User: The target is urease accessory protein UreE from a Gammaproteobacteria bacterium.

Target sequence: MQKDRTAGSDLDETVVLSFQRRQKTRQRVQTQGGQEITINLPRGTLMRGGDSLVSERGGIVHIVAACERVSTVASDDADLLTKAAYHLGNRHVSVQIGLGWLRYLQDHVLDSMLRELGLEPQRHSASFEPESGAYSFHSHSNASV

Starting minibinder: ELRIILNADPDRGYLQASASFRPGRNAPEQVEEVVRALLEELLARNPRVRVQSLTVRRFDDEIVVQLAAFDPRRVRRIVR

Computed backbone of the complex, before any changes:
């Protein structure tokens, strides 16, 4: 059996990771093909869906953002969404921002807070890629805030 | 309900789509229909993408289907 041919070259080294896992620069993970690999990246690196990691030997690992439990609030009221984003940011919550909606990792306290503002969080499963500006602001510093 | 999520800028050539549903008596057929719908949505946004990952998972009483696809003519973001 020719391993390279049977292994489906481009797809053998795909890793599906949650947002929390994509922030861990040193970890052991299992690929979609069942291979165990070690990730070792510079501190502060965030892996995003669609990234390719390159090993010392030239191997390539493709990153896919896993579906996770999230809450999404949607509104036609831009001022209300702005207030919601402010309150989430004030609590240091990572927020994904879309046209007319905000998304955050599922949390009953945050859901309650947004309901008090007049929004209705919808709990569901989706990939979570919070706004890089908000995340980059927290991750640009090597010193803790 | 079906949700299409773009975790990367479409100009980077990476797209993801996912949906959740409560399976009925014909769950395998439902999964196939969802996969087809997700693929159609990805191709509508960028007809050059190739599927890189298909994940089917059960969360409680729901099935979550995810497709990740990449445009082979685009340069991926390299992280070392």
């Amino acid at each position: 059996m020719q391993k390279d041919r049977t292994a489906g070259s481009d797809l053998d080294e795909t890793v599906v990771l949650s947002f929390q896992r994509r922030q861990k620069t040193r970890q052991r993970v299992q690929t979609q093909g069942g291979q165990e690999i070690t990730i070792n990246l510079p501190r502060g690196t965030l892996m995003r869906g669609g990234d390719s990691l390159v090993s010392e030997r030239g191997g390539i690992v493709h990153i896919v953002a896993a579906c996770e439990r999230v809450s999404t609030v949607a509104s036609d009221d831009a001022d209300l969404l702005t207030k919601a984003a402010y309150h989430l940011g004030n609590r240091h919550v990572s927020v994904q921002i879309g046209l007319g909606w905000l998304r955050y990792l599922q949390d009953h306290v945050l859901d309650s807070m947004l309901r008090e503002l007049g929004l209705e969080p919808q709990r569901h499963s989706a990939s979570f890629e919070p706004e890089s500006g908000a995340y980059s602001f927290h991750s640009h510093s090597n010193a803790s805030v | 309900e079906l949700r299409i999520i773009l975790n990367a800028d479409p100009d980077r050539g990476y797209l993801q789509a996912s949906a959740s549903f409560r399976p009925g008596r014909n769950a395998p057929e439902q999964v196939e229909e969802v996969v087809r719908a997700l693929l159609e949505e990805l191709l509508a946004r960028n007809p050059r993408v190739r599927v890189q990952s298909l994940t089917v998972r059960r969360f409680d009483d729901e099935i979550v289907v995810q497709l990740a696809a990449f445009d082979p003519r685009r340069v991926r973001r390299i992280v070392r």

All structures and effects of sequence changes discussed here are computed, not measured.

Binder I78 only grazes target S52 and V54. What does I78Y do to predicted affinity?

Expert: Nothing meaningful; predicted affinity holds steady. The larger tyrosine rests against both target residues, but that extra contact brings no clear benefit. The starting design remains the incumbent, the best so far.

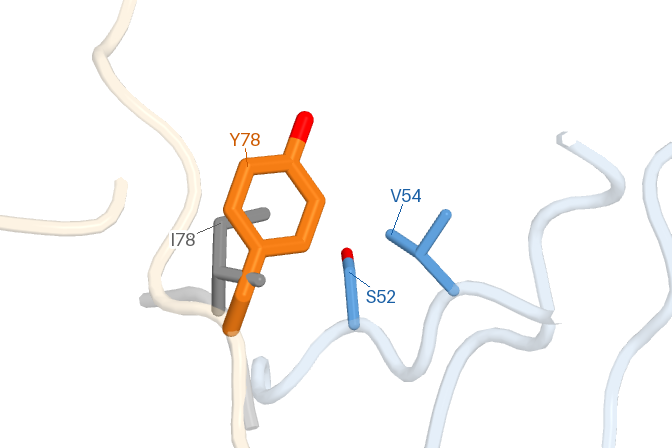
I78Y beside target S52 and V54, with the old side chain gray, the new one orange and target residues blue. Only one of the repeated predictions is pictured each time, with dashes for its possible hydrogen bonds; the text follows the consensus of the predictions, so the two can differ.

User: The next mutant combines R57L and I78L. Binder R57 brushes target C67, and I78 brushes target S52 and V54. Is it predicted to bind better or worse than the incumbent?

Expert: Worse; predicted binding drops, so neither substitution is kept. L57 still hardly reaches target C67. L78 lies against target D51 and L53 and forms backbone hydrogen bonds with target S52 and V54, the pairing that binder V79 makes in the starting design. The strand seems to slip by one residue, but the contacts don't explain the loss.

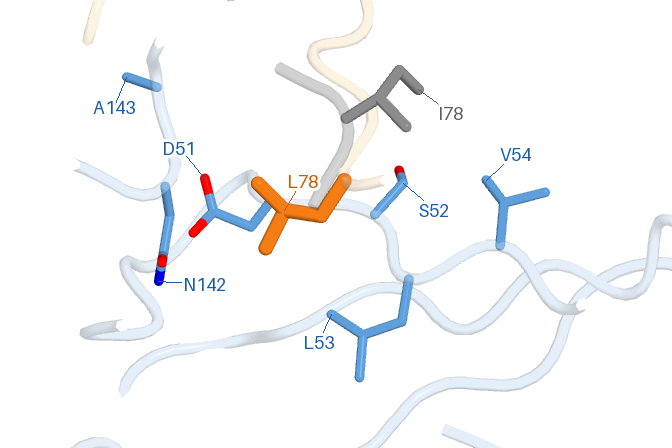
I78L with target D51, S52, L53 and V54.

User: Predict the consequence of Q52L, A68G and R80L for target engagement. Binder Q52 rests on target H62, A68 on target V64, and R80 skims target L41, P42 and V54.

Expert: Much weaker predicted engagement, and the incumbent stays. L52 touches target H62 and V64, while L80 settles against target L41 and L53 through S55. G68, however, loses steady contact. Glycine removes a small hydrophobic contact and tends to destabilize a strand, which may outweigh the added packing, though the three effects can't be separated.

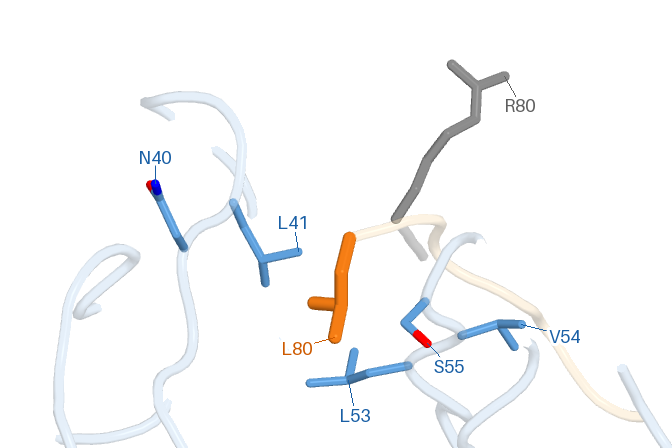
R80L with target N40, L41, L53, V54 and S55.

User: Good or bad for predicted binding: R3W, S53D and R76Q? Binder R3 has no steady contact, S53 hydrogen-bonds to target Q32, and R76 lies on target S52 and H62, hydrogen-bonding to the histidine.

Expert: Bad by a wide margin in the prediction, so all are discarded. W3 reaches target Q122 and H124, but D53 loses the hydrogen bond to target Q32, and Q76 trades its old contacts for packing on target D51. Removing two arginines and adding an aspartate also makes the binder more negative, which may suit a surface carrying target D12 and D51 poorly.

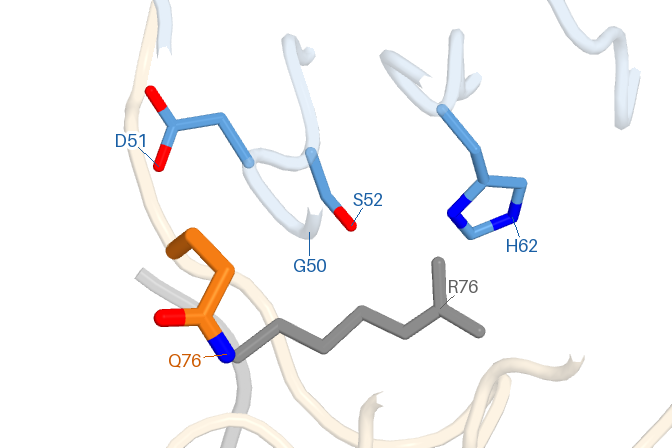
R76Q with target G50, D51, S52 and H62.

User: Are Q16V, Q52R and V79P predicted to make the binder bind better? Binder Q16 hydrogen-bonds to the backbone of target A65, and Q52 touches target H62. V79 packs against target L41, D51 and L53 and pairs with the backbone of target S52 and V54.

Expert: No, predicted binding stays about the same, and the incumbent is unchanged. R52 keeps the contact with target H62 and adds a salt bridge to target D12, while V16 and P79 make no steady contact. Proline lacks the backbone NH used in strand pairing, so gains and losses may be cancelling.

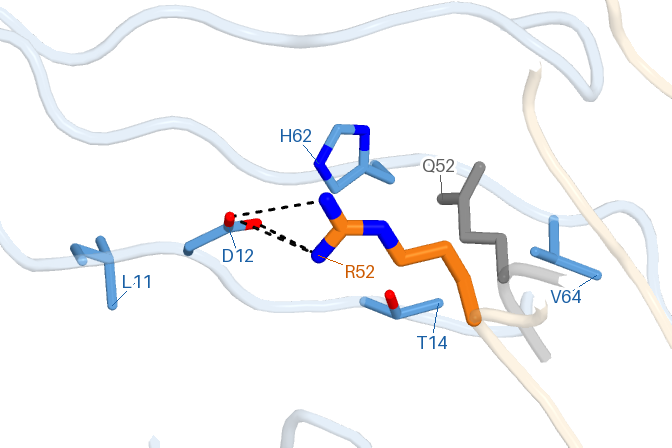
Q52R with target D12, T14, H62 and V64.

User: What does Q52R alone do to computed affinity, replacing the glutamine that leans on target H62?

Expert: It raises predicted affinity, and this mutant becomes the incumbent. Arginine again lies against target H62 and forms the salt bridge with target D12. Its long, positively charged side chain probably suits the site because it can do both. Elsewhere, binder F70 gains contact with target G50, and binder S53 loses its bond to target Q32. The result suggests that Q16V and V79P together offset this benefit earlier.

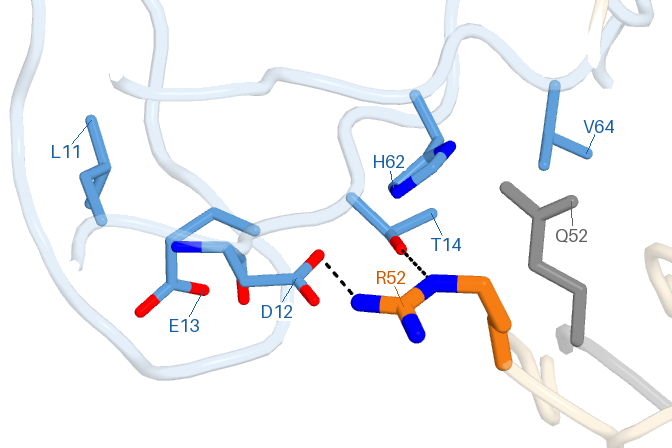
Q52R with target D12, E13, T14 and H62.

User: Consider V79R with R80Q. In the incumbent's model, binder V79 no longer has a steady contact, and R80 touches target P42. Is this expected to be a better or worse binder to order?

Expert: Better; predicted binding improves, and both substitutions are carried forward. R79 only skims target L41, P42 and V54. Q80 packs against target L41, hydrogen-bonds to the backbone of target N40 and pairs backbone to backbone with target V54. Binder R52 also gains a hydrogen bond to target H62. Firmer anchoring of the binder's tail is a plausible reason, although neither substitution is tested alone.

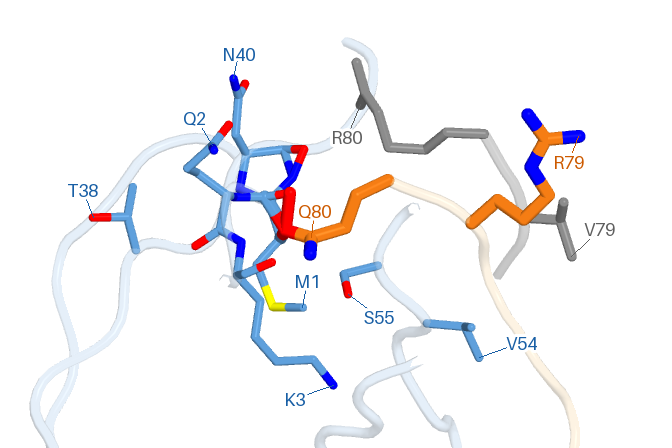
V79R and R80Q, with the old binder laid onto the new pose, near target T38, N40, V54 and S55.

User: How are R3L, F59L and F70Y expected to affect engagement? Binder R3 grazes target H124 and V145, F59 lies against target R69, and F70 covers target G50, H62 and V64.

Expert: Engagement is predicted to be far weaker, so the incumbent stands. L3 has no steady contact, L59 still touches target R69, and Y70 loses the whole patch that phenylalanine covered. The added hydroxyl may not fit there, and leucine may be a poorer partner for arginine than a flat ring is. Either could contribute.

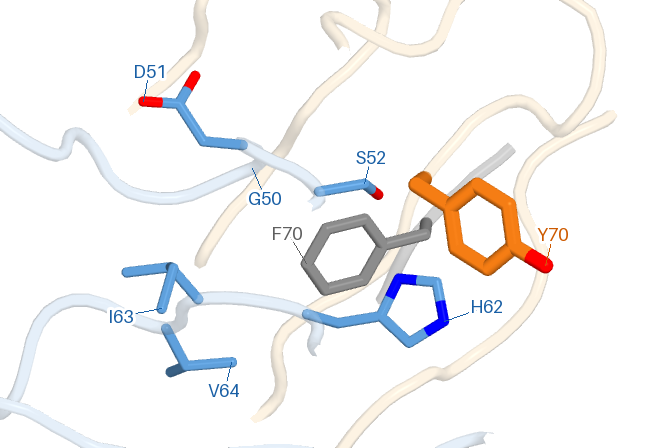
F70Y with target G50, H62 and V64.

User: Are R3Y, F59E and I78L good or bad for modelled binding? Binder R3 and F59 sit as before. I78 now packs against target D51 and L53 and pairs with the backbone of target S52 and V54.

Expert: Very bad, according to the prediction, and none is kept. Y3 makes no steady contact, while L78 retains isoleucine's contacts and adds target L41. E59 hydrogen-bonds to target S125 instead of packing on target R69, with no salt bridge despite their opposite charges. Binder V64 also loses touch with target C67. Losing the ring at 59 is a reasonable suspect, though I78L also appears in an earlier weakened mutant.

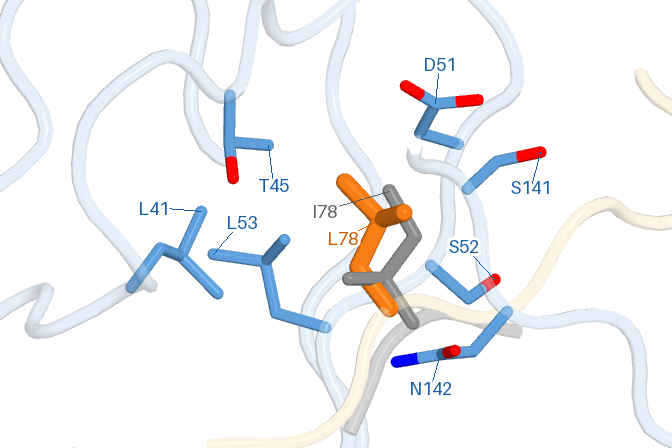
I78L with target L41, D51, S52 and L53.

User: Is predicted binding any better with I5Q, L6I and R52K? Binder I5 rests on target H124 and A126, and L6 makes backbone hydrogen bonds with target S144. R52 salt-bridges and hydrogen-bonds to target D12, and both packs against and hydrogen-bonds to target H62.

Expert: No, it is expected to stay about the same, leaving the incumbent in place. Q5 hydrogen-bonds to target H124, and I6 loses steady contact. K52 preserves the salt bridge and the packing on target H62, and adds a backbone hydrogen bond and packing with target T14. Lysine appears able to do arginine's main job here.

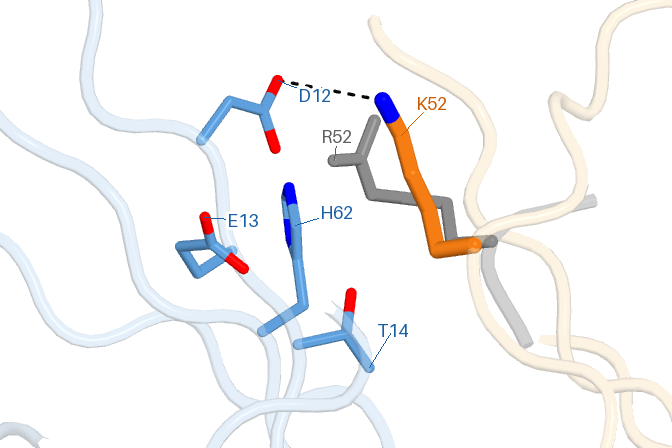
R52K with target D12, T14 and H62.

User: Binder N26 sits in a loop with no steady target contact. What does N26D do to modelled affinity?

Expert: Predicted affinity barely moves, and the substitution isn't kept. D26 makes no steady contact either, so the new charge presumably lies too far from the target to matter.

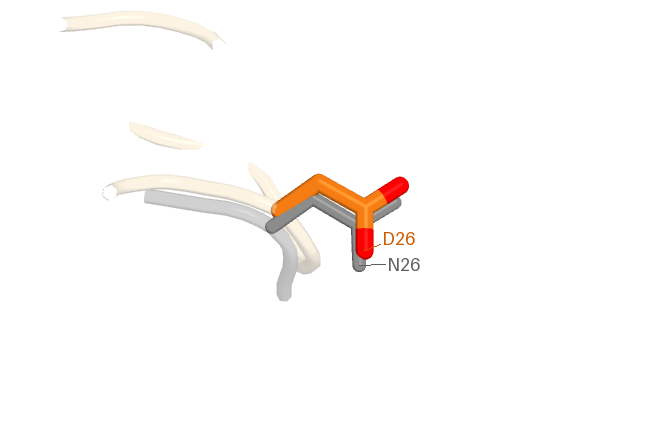
N26D, with no target residue close enough to be drawn.

User: Take F59R with F70Y, replacing the binder rings that lie on target R69 and on target G50, H62 and V64. Is the prediction better or worse than for the incumbent?

Expert: Much worse; predicted binding falls sharply, and both are dropped. R59 hydrogen-bonds to the backbone of target C67 and still touches target R69, but this brings two positive charges together. Y70 again loses its patch. Repulsion and lost packing are both plausible causes, and since F70Y only appears alongside a change at 59, its own cost is uncertain.

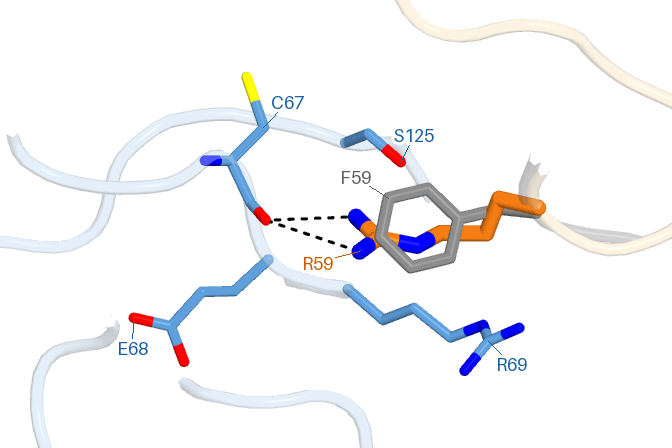
F59R with target C67, E68, R69 and S125.

User: Predict how N7E, Q16S and R52K change engagement. Binder N7 hydrogen-bonds to target S127 and touches target A143. Q16 hydrogen-bonds to target S127 and the backbone of target A65, and R52 holds target D12 and H62.

Expert: Probably stronger engagement, by the prediction, making this the new incumbent. E7 forms a salt bridge with target R103, while S16 has no steady contact. K52 keeps the salt bridge to target D12 and the packing on target H62, and its backbone hydrogen-bonds to target T14. The new charge pair at 7 is an attractive explanation, since R52K brought no net gain in its earlier combination, but no mutant isolates it.

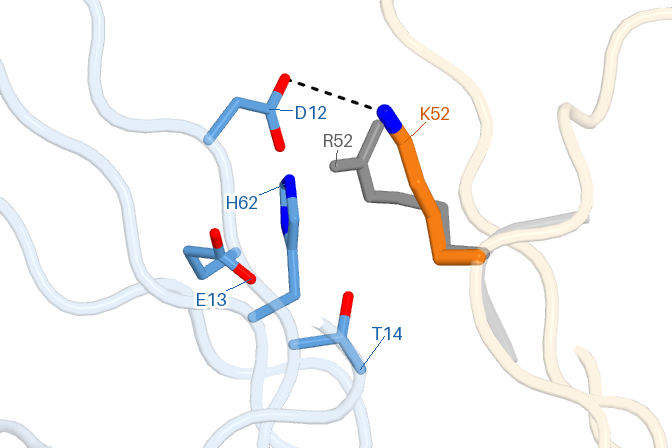
R52K with target D12, E13, T14 and H62.

User: Good or bad for predicted binding: P72L, at a binder loop position with no steady target contact?

Expert: Neither, as modelled, so the incumbent keeps proline. L72 just brushes target H62, probably too lightly to make a difference.

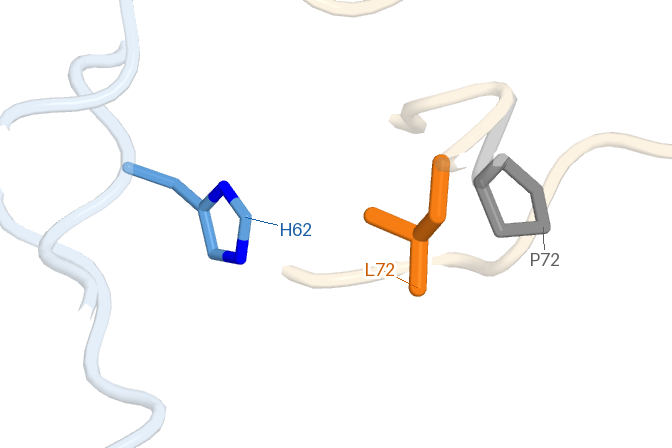
P72L with target H62.

User: Are L43R, R57Q and F59Y expected to improve binding? Binder L43 is in the helix with no steady target contact, R57 grazes target C67, and F59 lies against target R69.

Expert: No, computed binding is about level, and the incumbent remains. R43 makes no steady contact, Q57 hydrogen-bonds to the backbone of target C67, and Y59 keeps the packing on target R69. Unlike the mutants with leucine, glutamate or arginine at 59, this one holds up, which suggests an aromatic ring matters there.

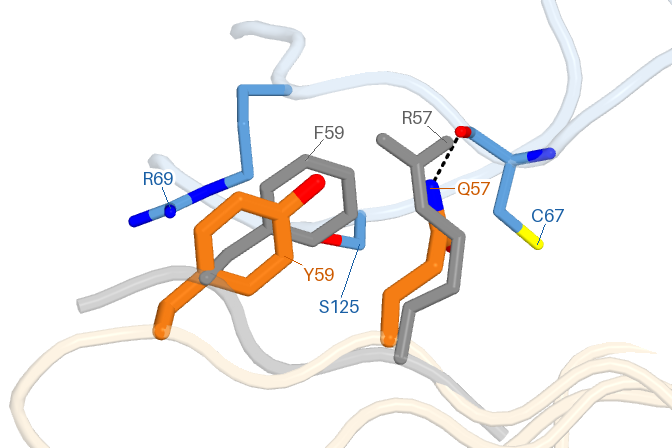
R57Q and F59Y with target C67, R69 and S125.

User: What do just R57Q and F59Y do to computed affinity, at those same binder positions beside target C67 and R69?

Expert: Predicted affinity again holds steady, so the pair isn't adopted. Q57 and Y59 make the same contacts as in the previous mutant. The comparison implies that L43R matters little, and the extra hydrogen bond at 57 brings no evident gain.

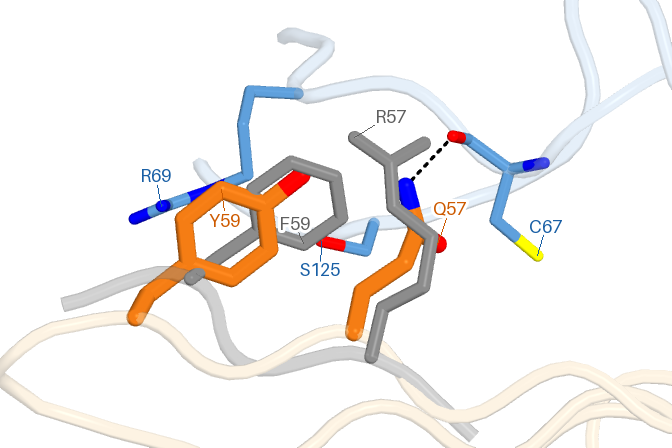
R57Q and F59Y near target C67, R69 and S125.

User: Is a mutant with V31I, F59Y and V75N predicted to bind better or worse? Binder V31, in the helix, has no steady target contact, F59 rests on target R69, and V75 skims target S52.

Expert: Neither; the prediction is about the same, and the incumbent stays. I31 still makes no steady contact, N75 only skims target S52, and Y59 packs against target R69. The ring is preserved and the other changes are peripheral, which probably explains the small effect.

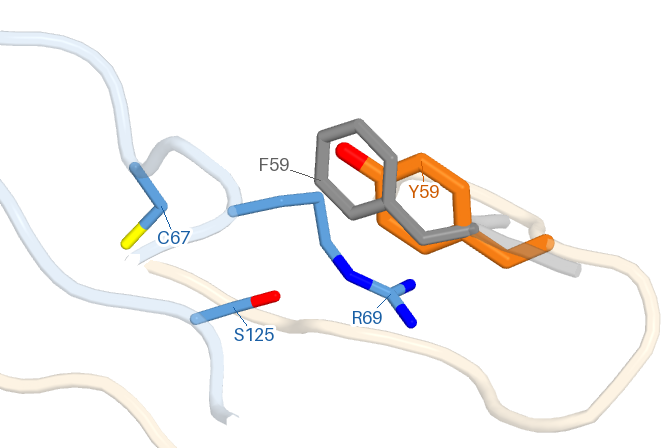
F59Y with target C67, R69 and S125.

User: What is the expected consequence of S20V, V64A and A68H for engagement? Binder S20 grazes target S125, V64 packs against target C67 and S125, and A68 sits on target V64.

Expert: Far weaker predicted engagement, so the mutant is rejected. No reliable bound arrangement emerges, which leaves no new contacts to interpret. Alanine at 64 may leave a gap, and histidine may be too bulky at 68, but both ideas are conjecture.

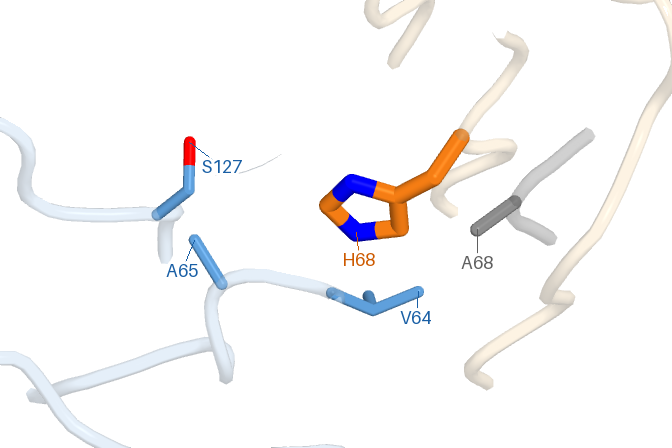
A68H with target V64, A65 and S127.

User: Which design comes out best overall, and what does this target want from a binder?

Expert: The best is the incumbent carrying N7E, Q16S, Q52K, V79R and R80Q. Its interface is confidently modelled, and it is predicted to bind far better than the starting design.

Final sequence: ELRIILEADPDRGYLSASASFRPGRNAPEQVEEVVRALLEELLARNPRVRVKSLTVRRFDDEIVVQLAAFDPRRVRRIRQ

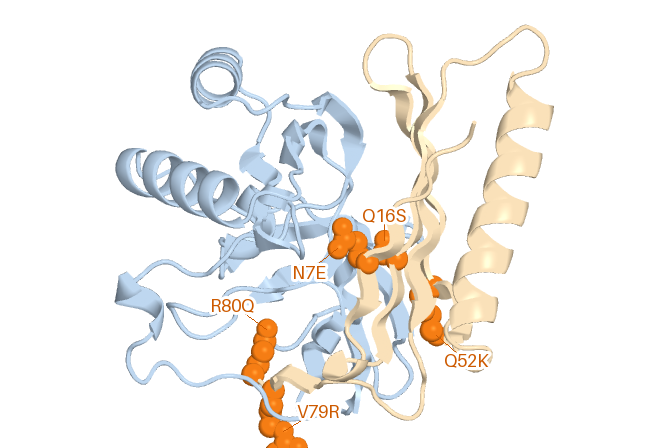
The whole final complex, with the target pale blue, the binder pale orange and side chains that differ from the start as orange spheres.

The predictions favor a long, positive side chain at binder position 52, arginine or lysine, that reaches target D12 while lying against target H62. Arginine there is the only gain traced to a single substitution. Other charge pairs surround it in the best model: binder E7 with target R103, binder E62 with target R69, and binder R12 and R76 with target D51.

They also favor a final strand that pairs with the backbone of target S52 and V54, with binder I78 against target D51 and L53 and binder Q80 against target N40 and L41. The packing contacts appear to call for phenylalanine or tyrosine at 59 against target R69, phenylalanine at 70 over target G50, H62 and V64, valine at 64 beside target C67 and S125, and alanine at 68 against target V64.

The predictions argue against nonaromatic residues at 59, tyrosine at 70, glycine or histidine at 68, alanine at 64, glutamine at 76 and leucine at 78, although each of these warnings comes from mutants with several substitutions. The changes tried at peripheral binder positions 26, 31, 43, 72 and 75 offer little predicted benefit.